Researcher: The target is N-formylglutamate amidohydrolase from Alphaproteobacteria.

Target sequence: MTRAVAVENAEGAGPFVFVCDHASNFFPPPYDTSLGITDADKIAHIAWDPGALGVARGLAKSLDAPLVHTTVSRLIIDCNREENRADLIPCLSETTRIAGNQNLSADEKAFRLDLAHRPFHDAIDKVISQRLDRGLPTAVVSIHSFTPVYKGVSRPWEIGLIYDRDRRLADPVLEALRAHGGLTVGDNEPYAPSDGVYYTIRRHGEDRKLPCLMIEIRNDEVKTPEEEMRWSGLLAPVLNAAAEGGLNA

Starting minibinder: SNSKRMLRMQRAIWFAIQAGNDRLAMRHARALLRFIASVRAAGDDDNEEELDSYERWARQVLRELEAE

Predicted structure:
Amino acid sequence: MTRAVAVENAEGAGPFVFVCDHASNFFPPPYDTSLGITDADKIAHIAWDPGALGVARGLAKSLDAPLVHTTVSRLIIDCNREENRADLIPCLSETTRIAGNQNLSADEKAFRLDLAHRPFHDAIDKVISQRLDRGLPTAVVSIHSFTPVYKGVSRPWEIGLIYDRDRRLADPVLEALRAHGGLTVGDNEPYAPSDGVYYTIRRHGEDRKLPCLMIEIRNDEVKTPEEEMRWSGLLAPVLNAAAEGGLNA
Amino acid sequence: SNSKRMLRMQRAIWFAIQAGNDRLAMRHARALLRFIASVRAAGDDDNEEELDSYERWARQVLRELEAE
């Protein structure tokens, strides 16, 4: 991955724009050797959202939607954080110290913003603006994954829906998933907007007055391409029905 | 130092890619590979893991940009 951001199916005519903030665990030099983390850390959930990109790609294909995703690890810079947050470039993730992120110069912080954060958000803004200029219905959905055990606490939800004031997608999607059966569905679980993990959807959805939703899938549910396709196949008709019911009004 | 110089060369590649100047990005990637070769030829290889990392990355840049 040599590009600062990836945009797939940019001209897609479906009603969604999918985004994946933590799509990659790639560490370009010098970050593959300079962060003070192990090879195990680089493939762990602290470095990225395993399975999330595969689900997002399946959804984008099924729904003829653009997909915008990151190309480097969140441990280099977290694109789902405001630029002024202490955890934009995290020094600690769960229990893992990221020594190479301590005491960064202003120049290094500025470079990391240009490396990933600005390109990611500029690409989302461009895709959305071009769609609105064409008069296309536009809803913004982010795809994430989460660890089943966090700081020793088990998380029972296979999937969680994260939302704030805009409920146009959250309400019908919650209803449909609960009616599906056999799922424990999180309602602002495992995270809520108050946890500070909602920046991308707030910036591009809520603040633009667009229908929006952040989806979290437990990462032991999406360990293989087949499992990723099962989840995208389940979610695609649910999202499409929510869009037809809400976005066409 | 060799580390600082490789970092500056990598950043030149990144900025060229972001500007859409793929020819310039490839030119800088080749220059980085030549620099790495010169460091190895001089026996100045106390940072071999770092040299390998930059080399793999620069070769990946060339493969991806040459394909398009």
């Amino acid at each position: 991955m040599t590009r600062a951001v990836a945009v797939e199916n940019a001209e897609g005519a479906g009603p969604f724009v999918f985004v994946c903030d933590h799509a990659s665990n790639f560490f370009p030099p010098p970050y593959d050797t300079s962060l003070g983390i192990t090879d195990a850390d680089k493939i762990a959930h602290i470095a990225w959202d395993p399975g999330a990109l595969g689900v997002a790609r399946g959804l984008a294909k099924s729904l003829d939607a653009p997909l915008v995703h990151t190309t480097v690890s969140r441990l280099i810079i977290d694109c789902n954080r405001e630029e002024n947050r202490a955890d934009l470039i995290p020094c600690l993730s769960e229990t893992t110290r990221i020594a190479g992120n301590q005491n960064l110069s202003a120049d290094e912080k500025a470079f990391r913003l240009d490396l990933a954060h600005r390109p990611f958000h500029d690409a989302i803004d461009k895709v959305i603006s071009q769609r609105l200029d064409r008069g296309l219905p536009t809803a913004v959905v982010s795809i994430h994954s989460f660890t089943p055990v966090y700081k020793g606490v088990s998380r029972p939800w296979e999937i969680g829906l994260i939302y704030d004031r805009d409920r146009r997608l959250a309400d019908p999607v919650l209803e449909a998933l609960r009616a599906h059966g056999g799922l424990t569905v999180g309602d602002n679980e495992p995270y809520a907007p108050s946890d500070g993990v909602y920046y991308t959807i707030r910036r591009h959805g809520e603040d633009r007055k667009l229908p929006c939703l952040m989806i979290e899938i437990r990462n032991d549910e999406v360990k293989t391409p087949e499992e990723e396709m099962r989840w995208s196949g389940l979610l695609a008709p649910v999202l499409n029905a929510a869009a037809e019911g809400g976005l066409n009004a | 130092s060799n580390s600082k110089r490789m970092l500056r060369m990598q950043r030149a590649i990144w900025f060229a890619i972001q500007a859409g100047n793929d020819r310039l990005a490839m030119r800088h990637a080749r220059a980085l590979l030549r620099f790495i070769a010169s460091v190895r030829a001089a026996g100045d290889d106390d940072n071999e893991e770092e040299l390998d990392s930059y080399e793999r990355w620069a070769r990946q840049v060339l493969r991806e940009l040459e394909a398009e």

All structures and changes in binding here are computed, not measured.

What does E49Y+Y54W+L65E do? In the binder's third helix, E49 rests against target T33, Y54 lies on target P29, and L65 grazes target R3.

Modeller: Predicted binding is much weaker, and the binder has no reliable placement. Larger rings at 49 and 54 may crowd the target, or a charge at 65 may unsettle the helix.

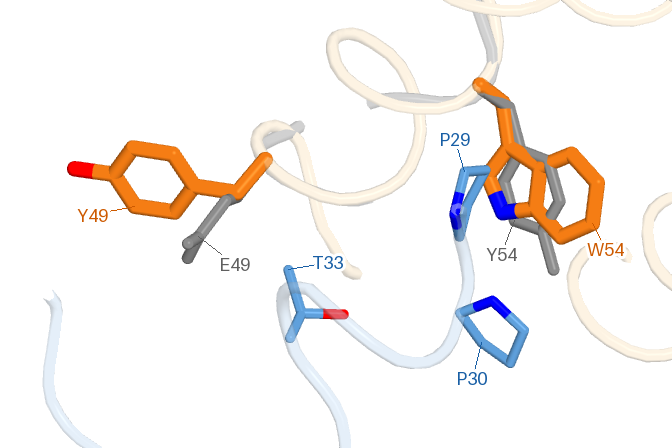
E49Y+Y54W overlaid on the parent's pose near target P29, P30 and T33, with old side chains gray, new ones orange and target residues blue. Here and below, any dashes link polar atoms that lie close in one sampled model; the text goes by what most predictions agree on, which may be fewer bonds.

Researcher: And L7S, in the first helix? The leucine sits against target P30.

Modeller: That is expected to hurt. Serine makes no lasting contact, although binder Y54 now touches P30. The proline ring probably favors a nonpolar neighbor with leucine's reach.

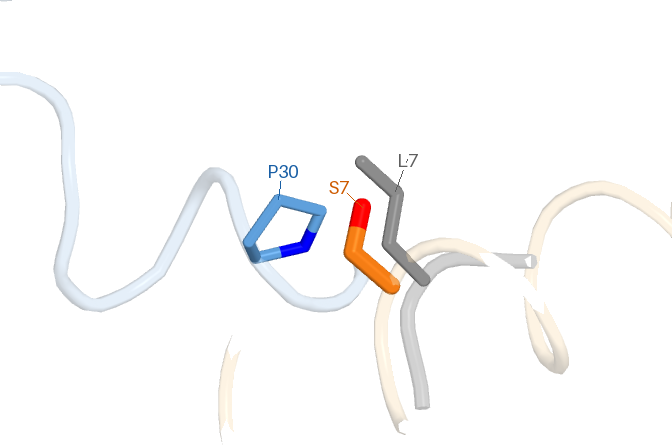
L7S beside target P30.

Researcher: How about D22W+W57I? D22, in the binder's second helix, forms a salt bridge with target R3, and W57, in the third, covers target P29.

Modeller: Predicted binding is sharply reduced, leaving the complex uncertain. The design gives up both a charge pair and an aromatic face against proline, and either loss could matter.

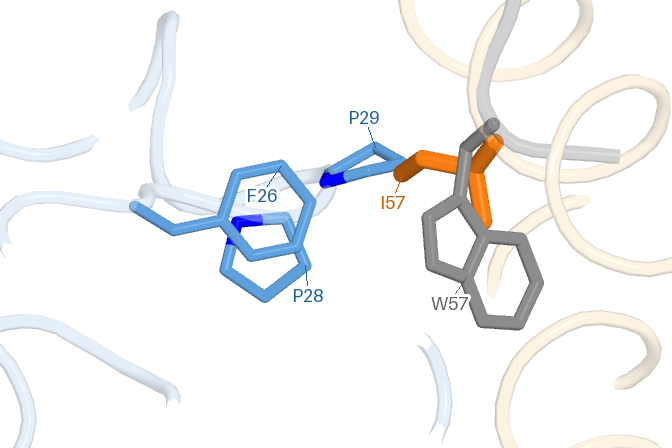
W57I overlaid on the parent's pose near target F26, P28 and P29.

Researcher: What about L7F+R11F+F15M, all in the first helix? L7 meets target P30, R11 pairs with target E108, and both R11 and F15 lean on target F111.

Modeller: The combination is predicted to be strongly deleterious, with no dependable binding mode. Phenylalanine cannot replace arginine's salt bridge, though the other swaps may share the blame.

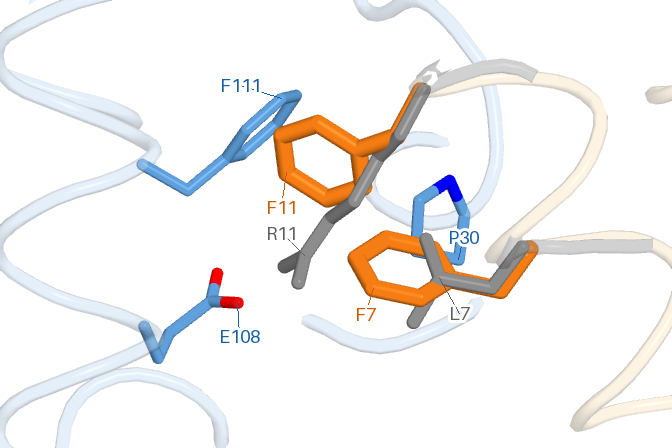
L7F+R11F overlaid on the parent's pose near target P30, E108 and F111.

Researcher: Consider R11K+S53M. R11 contacts target E108 and F111, while S53, in the third helix, hydrogen-bonds to target D32.

Modeller: Predicted binding is far weaker, and no arrangement is convincing. Lysine keeps the charge but lacks arginine's flat guanidinium group, and methionine removes the hydroxyl that served D32. Either may be responsible.

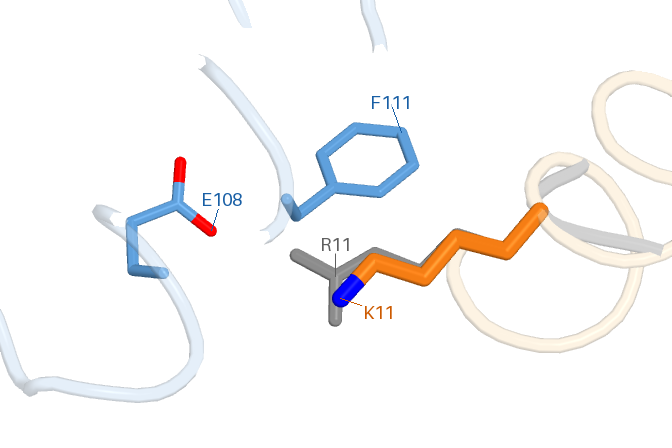
R11K overlaid on the parent's pose near target E108 and F111.

Researcher: And R11M+S53A, replacing those same partners of target E108, F111 and D32?

Modeller: This is expected to hurt badly, again leaving the placement unresolved. Alanine is unlikely to crowd anything, so lost polar interactions with the target's acidic side chains are a plausible cause.

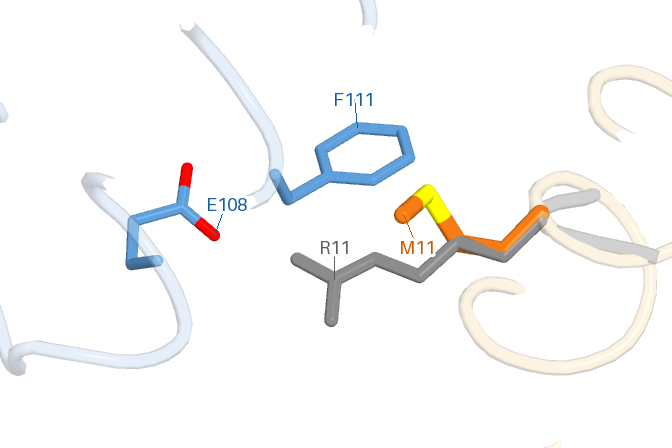
R11M overlaid on the parent's pose near target E108 and F111.

Researcher: What happens with F15L+S53M? F15 touches target F111, and S53 bonds to target D32.

Modeller: Predicted binding is greatly reduced, without a trustworthy complex. R11 is intact here, which adds to the suspicion that S53 matters, but losing the aromatic ring at 15 could also explain it.

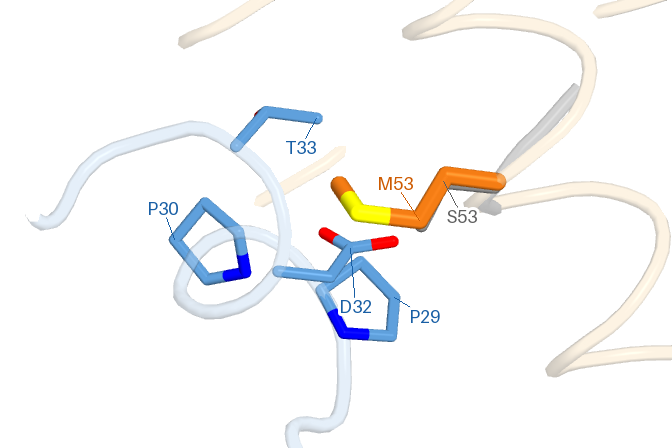
S53M overlaid on the parent's pose near target P29, P30, D32 and T33.

Researcher: How does L7M+D22E+E64I fare? L7 contacts target P30, D22 pairs with target R3, and E64, late in the third helix, hydrogen-bonds to target M1 and T2.

Modeller: It is predicted to be highly deleterious, and the binder finds no clear position. Isoleucine's side chain cannot make E64's hydrogen bonds, making it a suspect, although the milder swaps are not cleared.

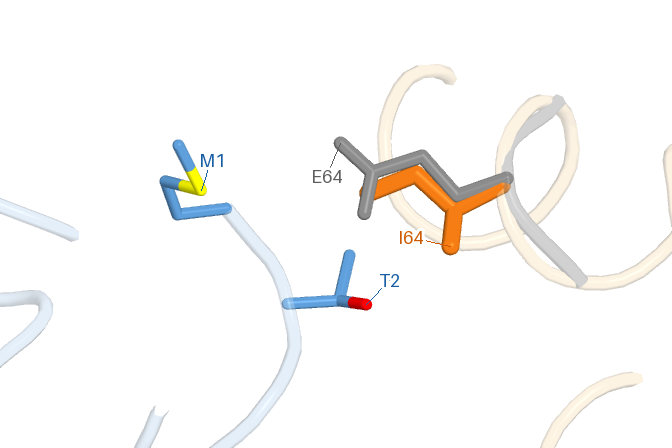
E64I overlaid on the parent's pose near target M1 and T2.

Researcher: What of I17N? This first-helix isoleucine lies against target R3.

Modeller: Predicted binding is stronger, so this becomes the parent sequence. N17 stays against R3 and hydrogen-bonds to it and to the backbone of target T2. An amide probably suits this loop's exposed polar groups better than a hydrocarbon does.

Nearby, binder Q18 trades the backbone of target D114 for that of A4. Binder W57 gains contact with T2 and a bond to M1's backbone, while binder E64 loses its bond to T2's backbone.

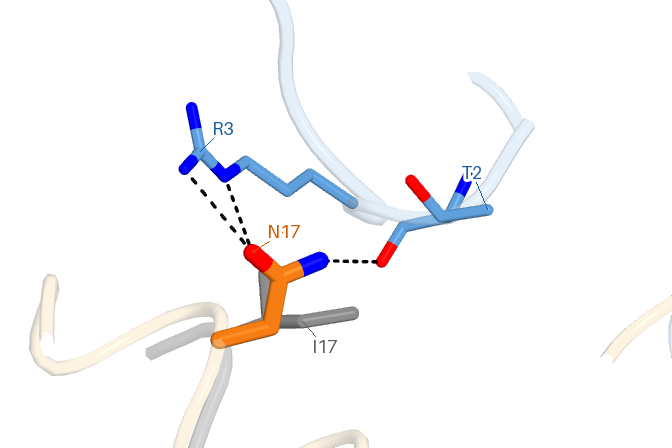
I17N beside target T2 and R3.

Researcher: Then N17S, where the asparagine bonds to target T2 and R3?

Modeller: Predicted binding is reduced. Serine still bonds to T2, but reaches R3 only through a backbone hydrogen bond. Binder Q18 loses target A4, and binder W57 and Q60 leave T2. The shorter side chain may seat the loop less well.

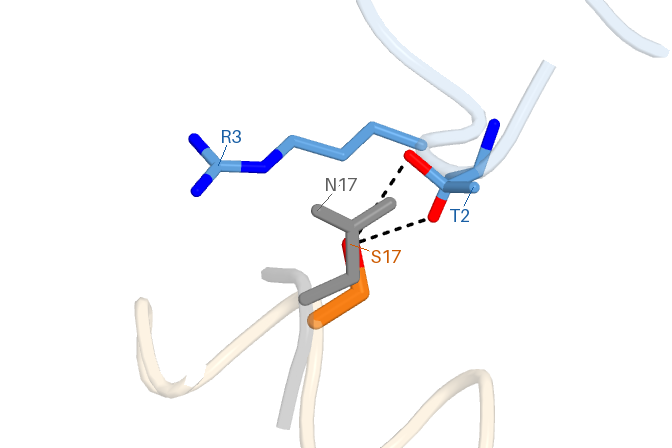
N17S beside target T2 and R3.

Researcher: And F15Y+W57F? In this parent sequence, F15 has no persistent contact, while W57 touches target T2 and P29 and bonds to M1's backbone.

Modeller: The pair is predicted to be about neutral, so it is not kept. Y15 meets target F111 and hydrogen-bonds to D114, and F57 contacts target T2, F26, P28 and P29. The M1 bond goes, as do binder N17's bond to R3 and Q18's to A4 and L115. Gains and losses may cancel.

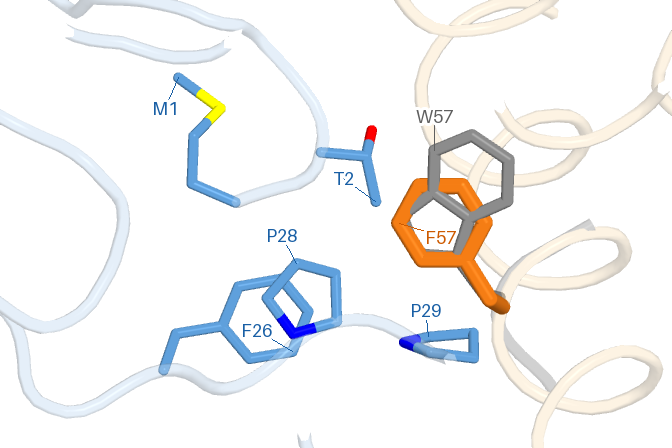
W57F near target M1, T2, F26, P28 and P29.

Researcher: What about R59K? That third-helix arginine makes no regular contact with the target.

Modeller: Predicted binding is essentially unchanged, and the parent sequence stays. Lysine also remains clear of the target and preserves the charge, so presumably little is disturbed.

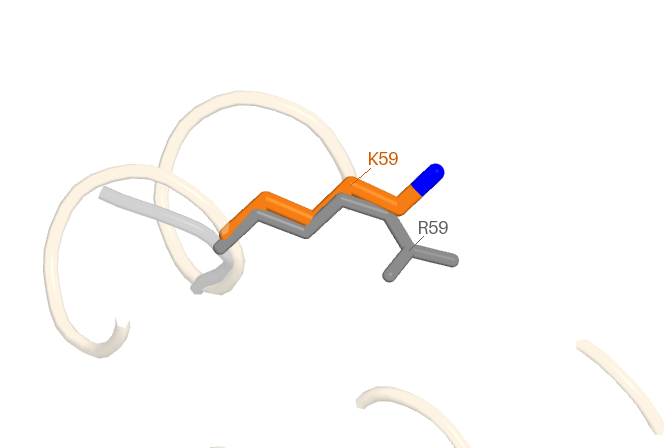
R59K, with no target residue close enough to be drawn.

Researcher: How about F15Y+Q18L? F15 is not steadily engaged, and Q18, in the same helix, bonds to the backbones of target A4 and L115.

Modeller: Predicted binding stays about level, and neither swap is adopted. Y15 again reaches target F111 and D114, while L18 nestles against D114 and P119. That may offset the loss of Q18's bonds and of binder N17's bonds to R3 and the T2 backbone.

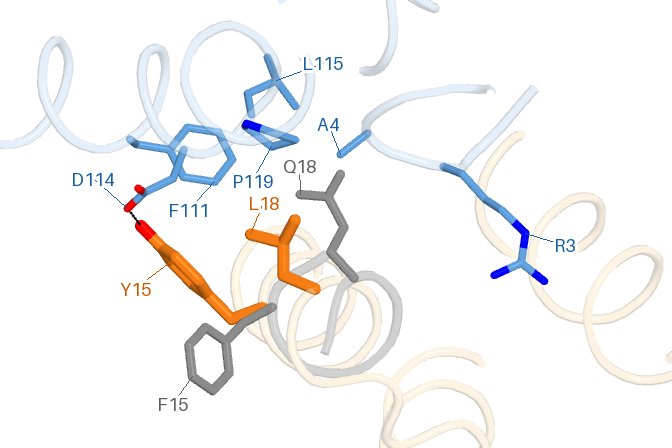
F15Y+Q18L near target R3, A4, F111, D114, L115 and P119.

Researcher: Consider Q10V+W57F. Q10, in the first helix, touches target P29 and bonds to its backbone; W57 contacts target M1, T2 and P29.

Modeller: This is expected to make little difference, so the parent sequence stands. V10 only brushes P29, and F57 retains T2 and P29 without the M1 bond. The lost hydrogen bonds seem dispensable here.

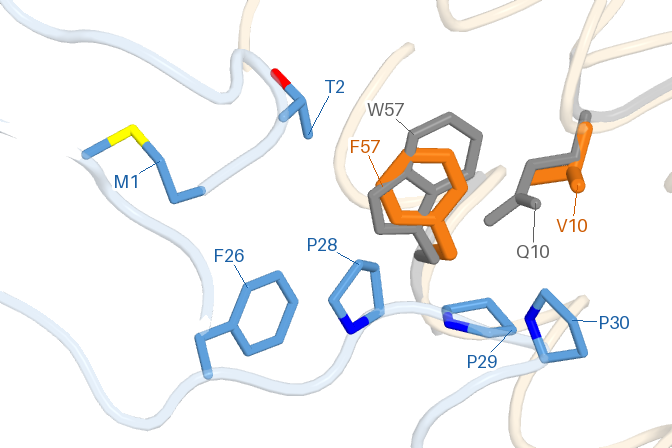
Q10V+W57F near target M1, T2, P28 and P29.

Researcher: And N17T+E49D+E68V? N17 bonds to target T2 and R3, E49 touches target T33, and the binder's terminal E68 skims R3.

Modeller: Predicted binding is weaker. T17 keeps hydrogen bonds involving backbone atoms with T2 and R3, but D49 and V68 have no stable partners. As with serine at 17, binder Q18 loses A4, and W57 and Q60 leave T2. That resemblance implicates position 17 without isolating it.

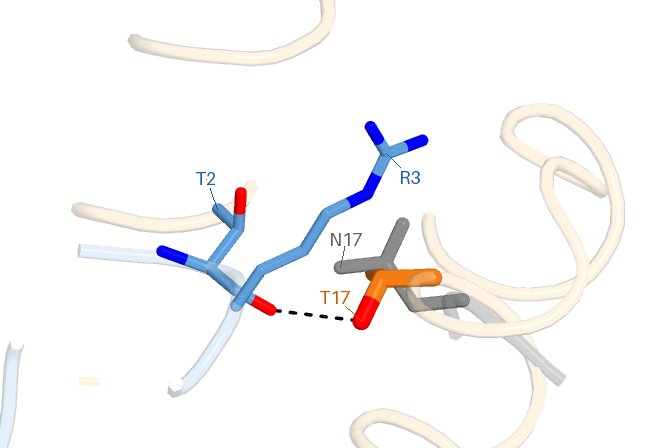
N17T beside target T2 and R3.

Researcher: What does Q10N+W57F do? Q10 bonds to target P29's backbone, and W57 touches target M1, T2 and P29.

Modeller: Predicted binding is improved, making this the parent sequence. N10 keeps the backbone bond, and F57 lies against T2 and P29. Since W57F also appeared in neutral designs, the shorter amide may be helping, perhaps by holding the bond with less flexibility. The contacts alone do not explain the gain.

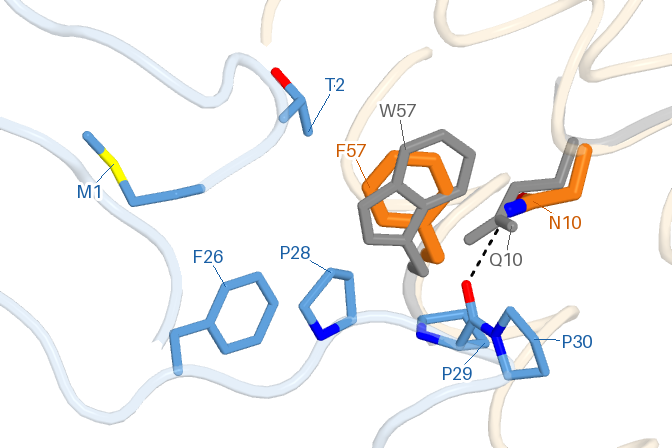
Q10N+W57F near target M1, T2, P28 and P29.

Researcher: And F15Y+D52N+F57W? F15 now touches target F111 and D114, D52 in the third helix has no steady partner, and F57 meets target T2 and P29.

Modeller: Together they are predicted to be beneficial, and all are carried forward. Y15 adds a hydrogen bond to D114, the restored W57 also reaches target F26, and binder E64 gains bonds to the M1 and T2 backbones. N52 stays unengaged, though removing a negative charge might help near acidic target D32. F15Y featured in neutral designs earlier, so no single swap earns the credit.

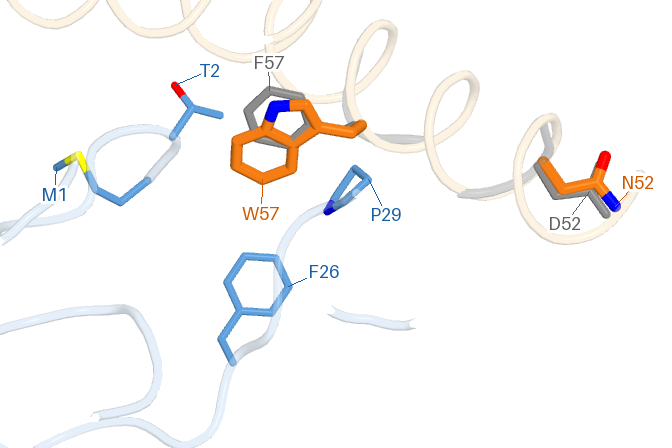
D52N+F57W near target M1, T2, F26 and P29.

Researcher: What about S53Y+Y54K? S53 bonds to target D32, and Y54 covers target P29 and P30.

Modeller: Predicted binding is much weaker, with no credible docking. Tyrosine may be too bulky at 53, and lysine at 54 removes a ring suited to lying on prolines.

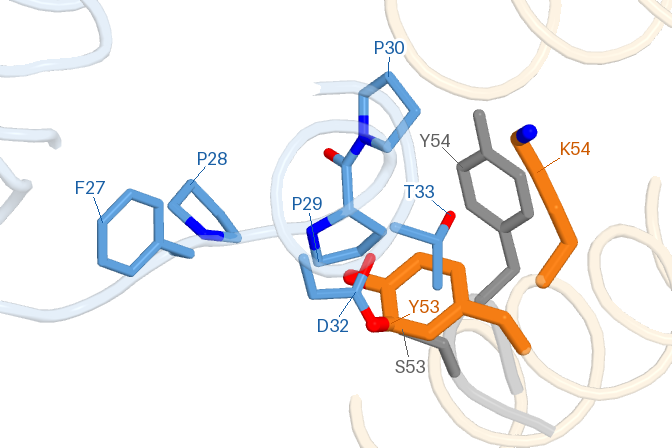
S53Y+Y54K overlaid on the parent's pose near target P29, P30, D32 and T33.

Researcher: Which design is best overall?

Modeller: The one carrying Q10N+F15Y+I17N+D52N relative to the start. Its predicted binding is far stronger, and its interface is modelled with confidence.

Final sequence: SNSKRMLRMNRAIWYANQAGNDRLAMRHARALLRFIASVRAAGDDDNEEELNSYERWARQVLRELEAE

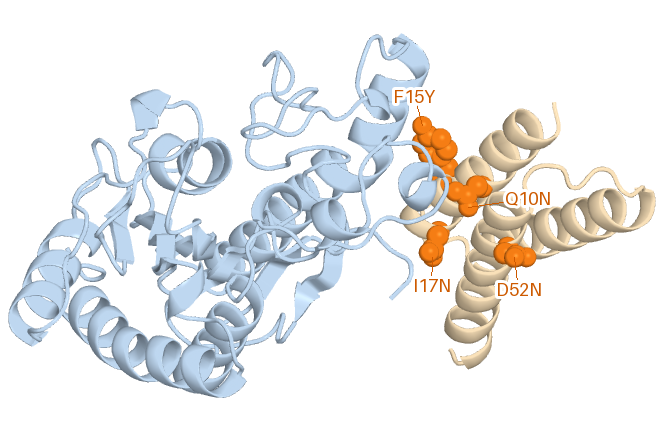
The whole final complex, with the target pale blue, the binder pale orange and side chains that differ from the start as orange spheres.

Researcher: What does this target want from a binder?

Modeller: The predictions favor nonpolar cover for target P29 and P30, supplied by binder L7, Y54 and an aromatic at 57, either tryptophan or phenylalanine. Binder W14, never varied, spans target T2 through A4, P28, F111 and L115.

Around that core, they favor well-placed polar groups. Binder N17 and E64 bond to the target's N-terminal loop, N10 to P29's backbone, and Y15 to D114. Binder R11 pairs with target D107 and E108, and the small S53 bonds to target D32.

They disfavor serine at 7, and serine or isoleucine in place of N17. Replacing R11, D22, S53, Y54 or E64 also looks risky: every design that did so had much weaker predicted binding, though always with several swaps at once.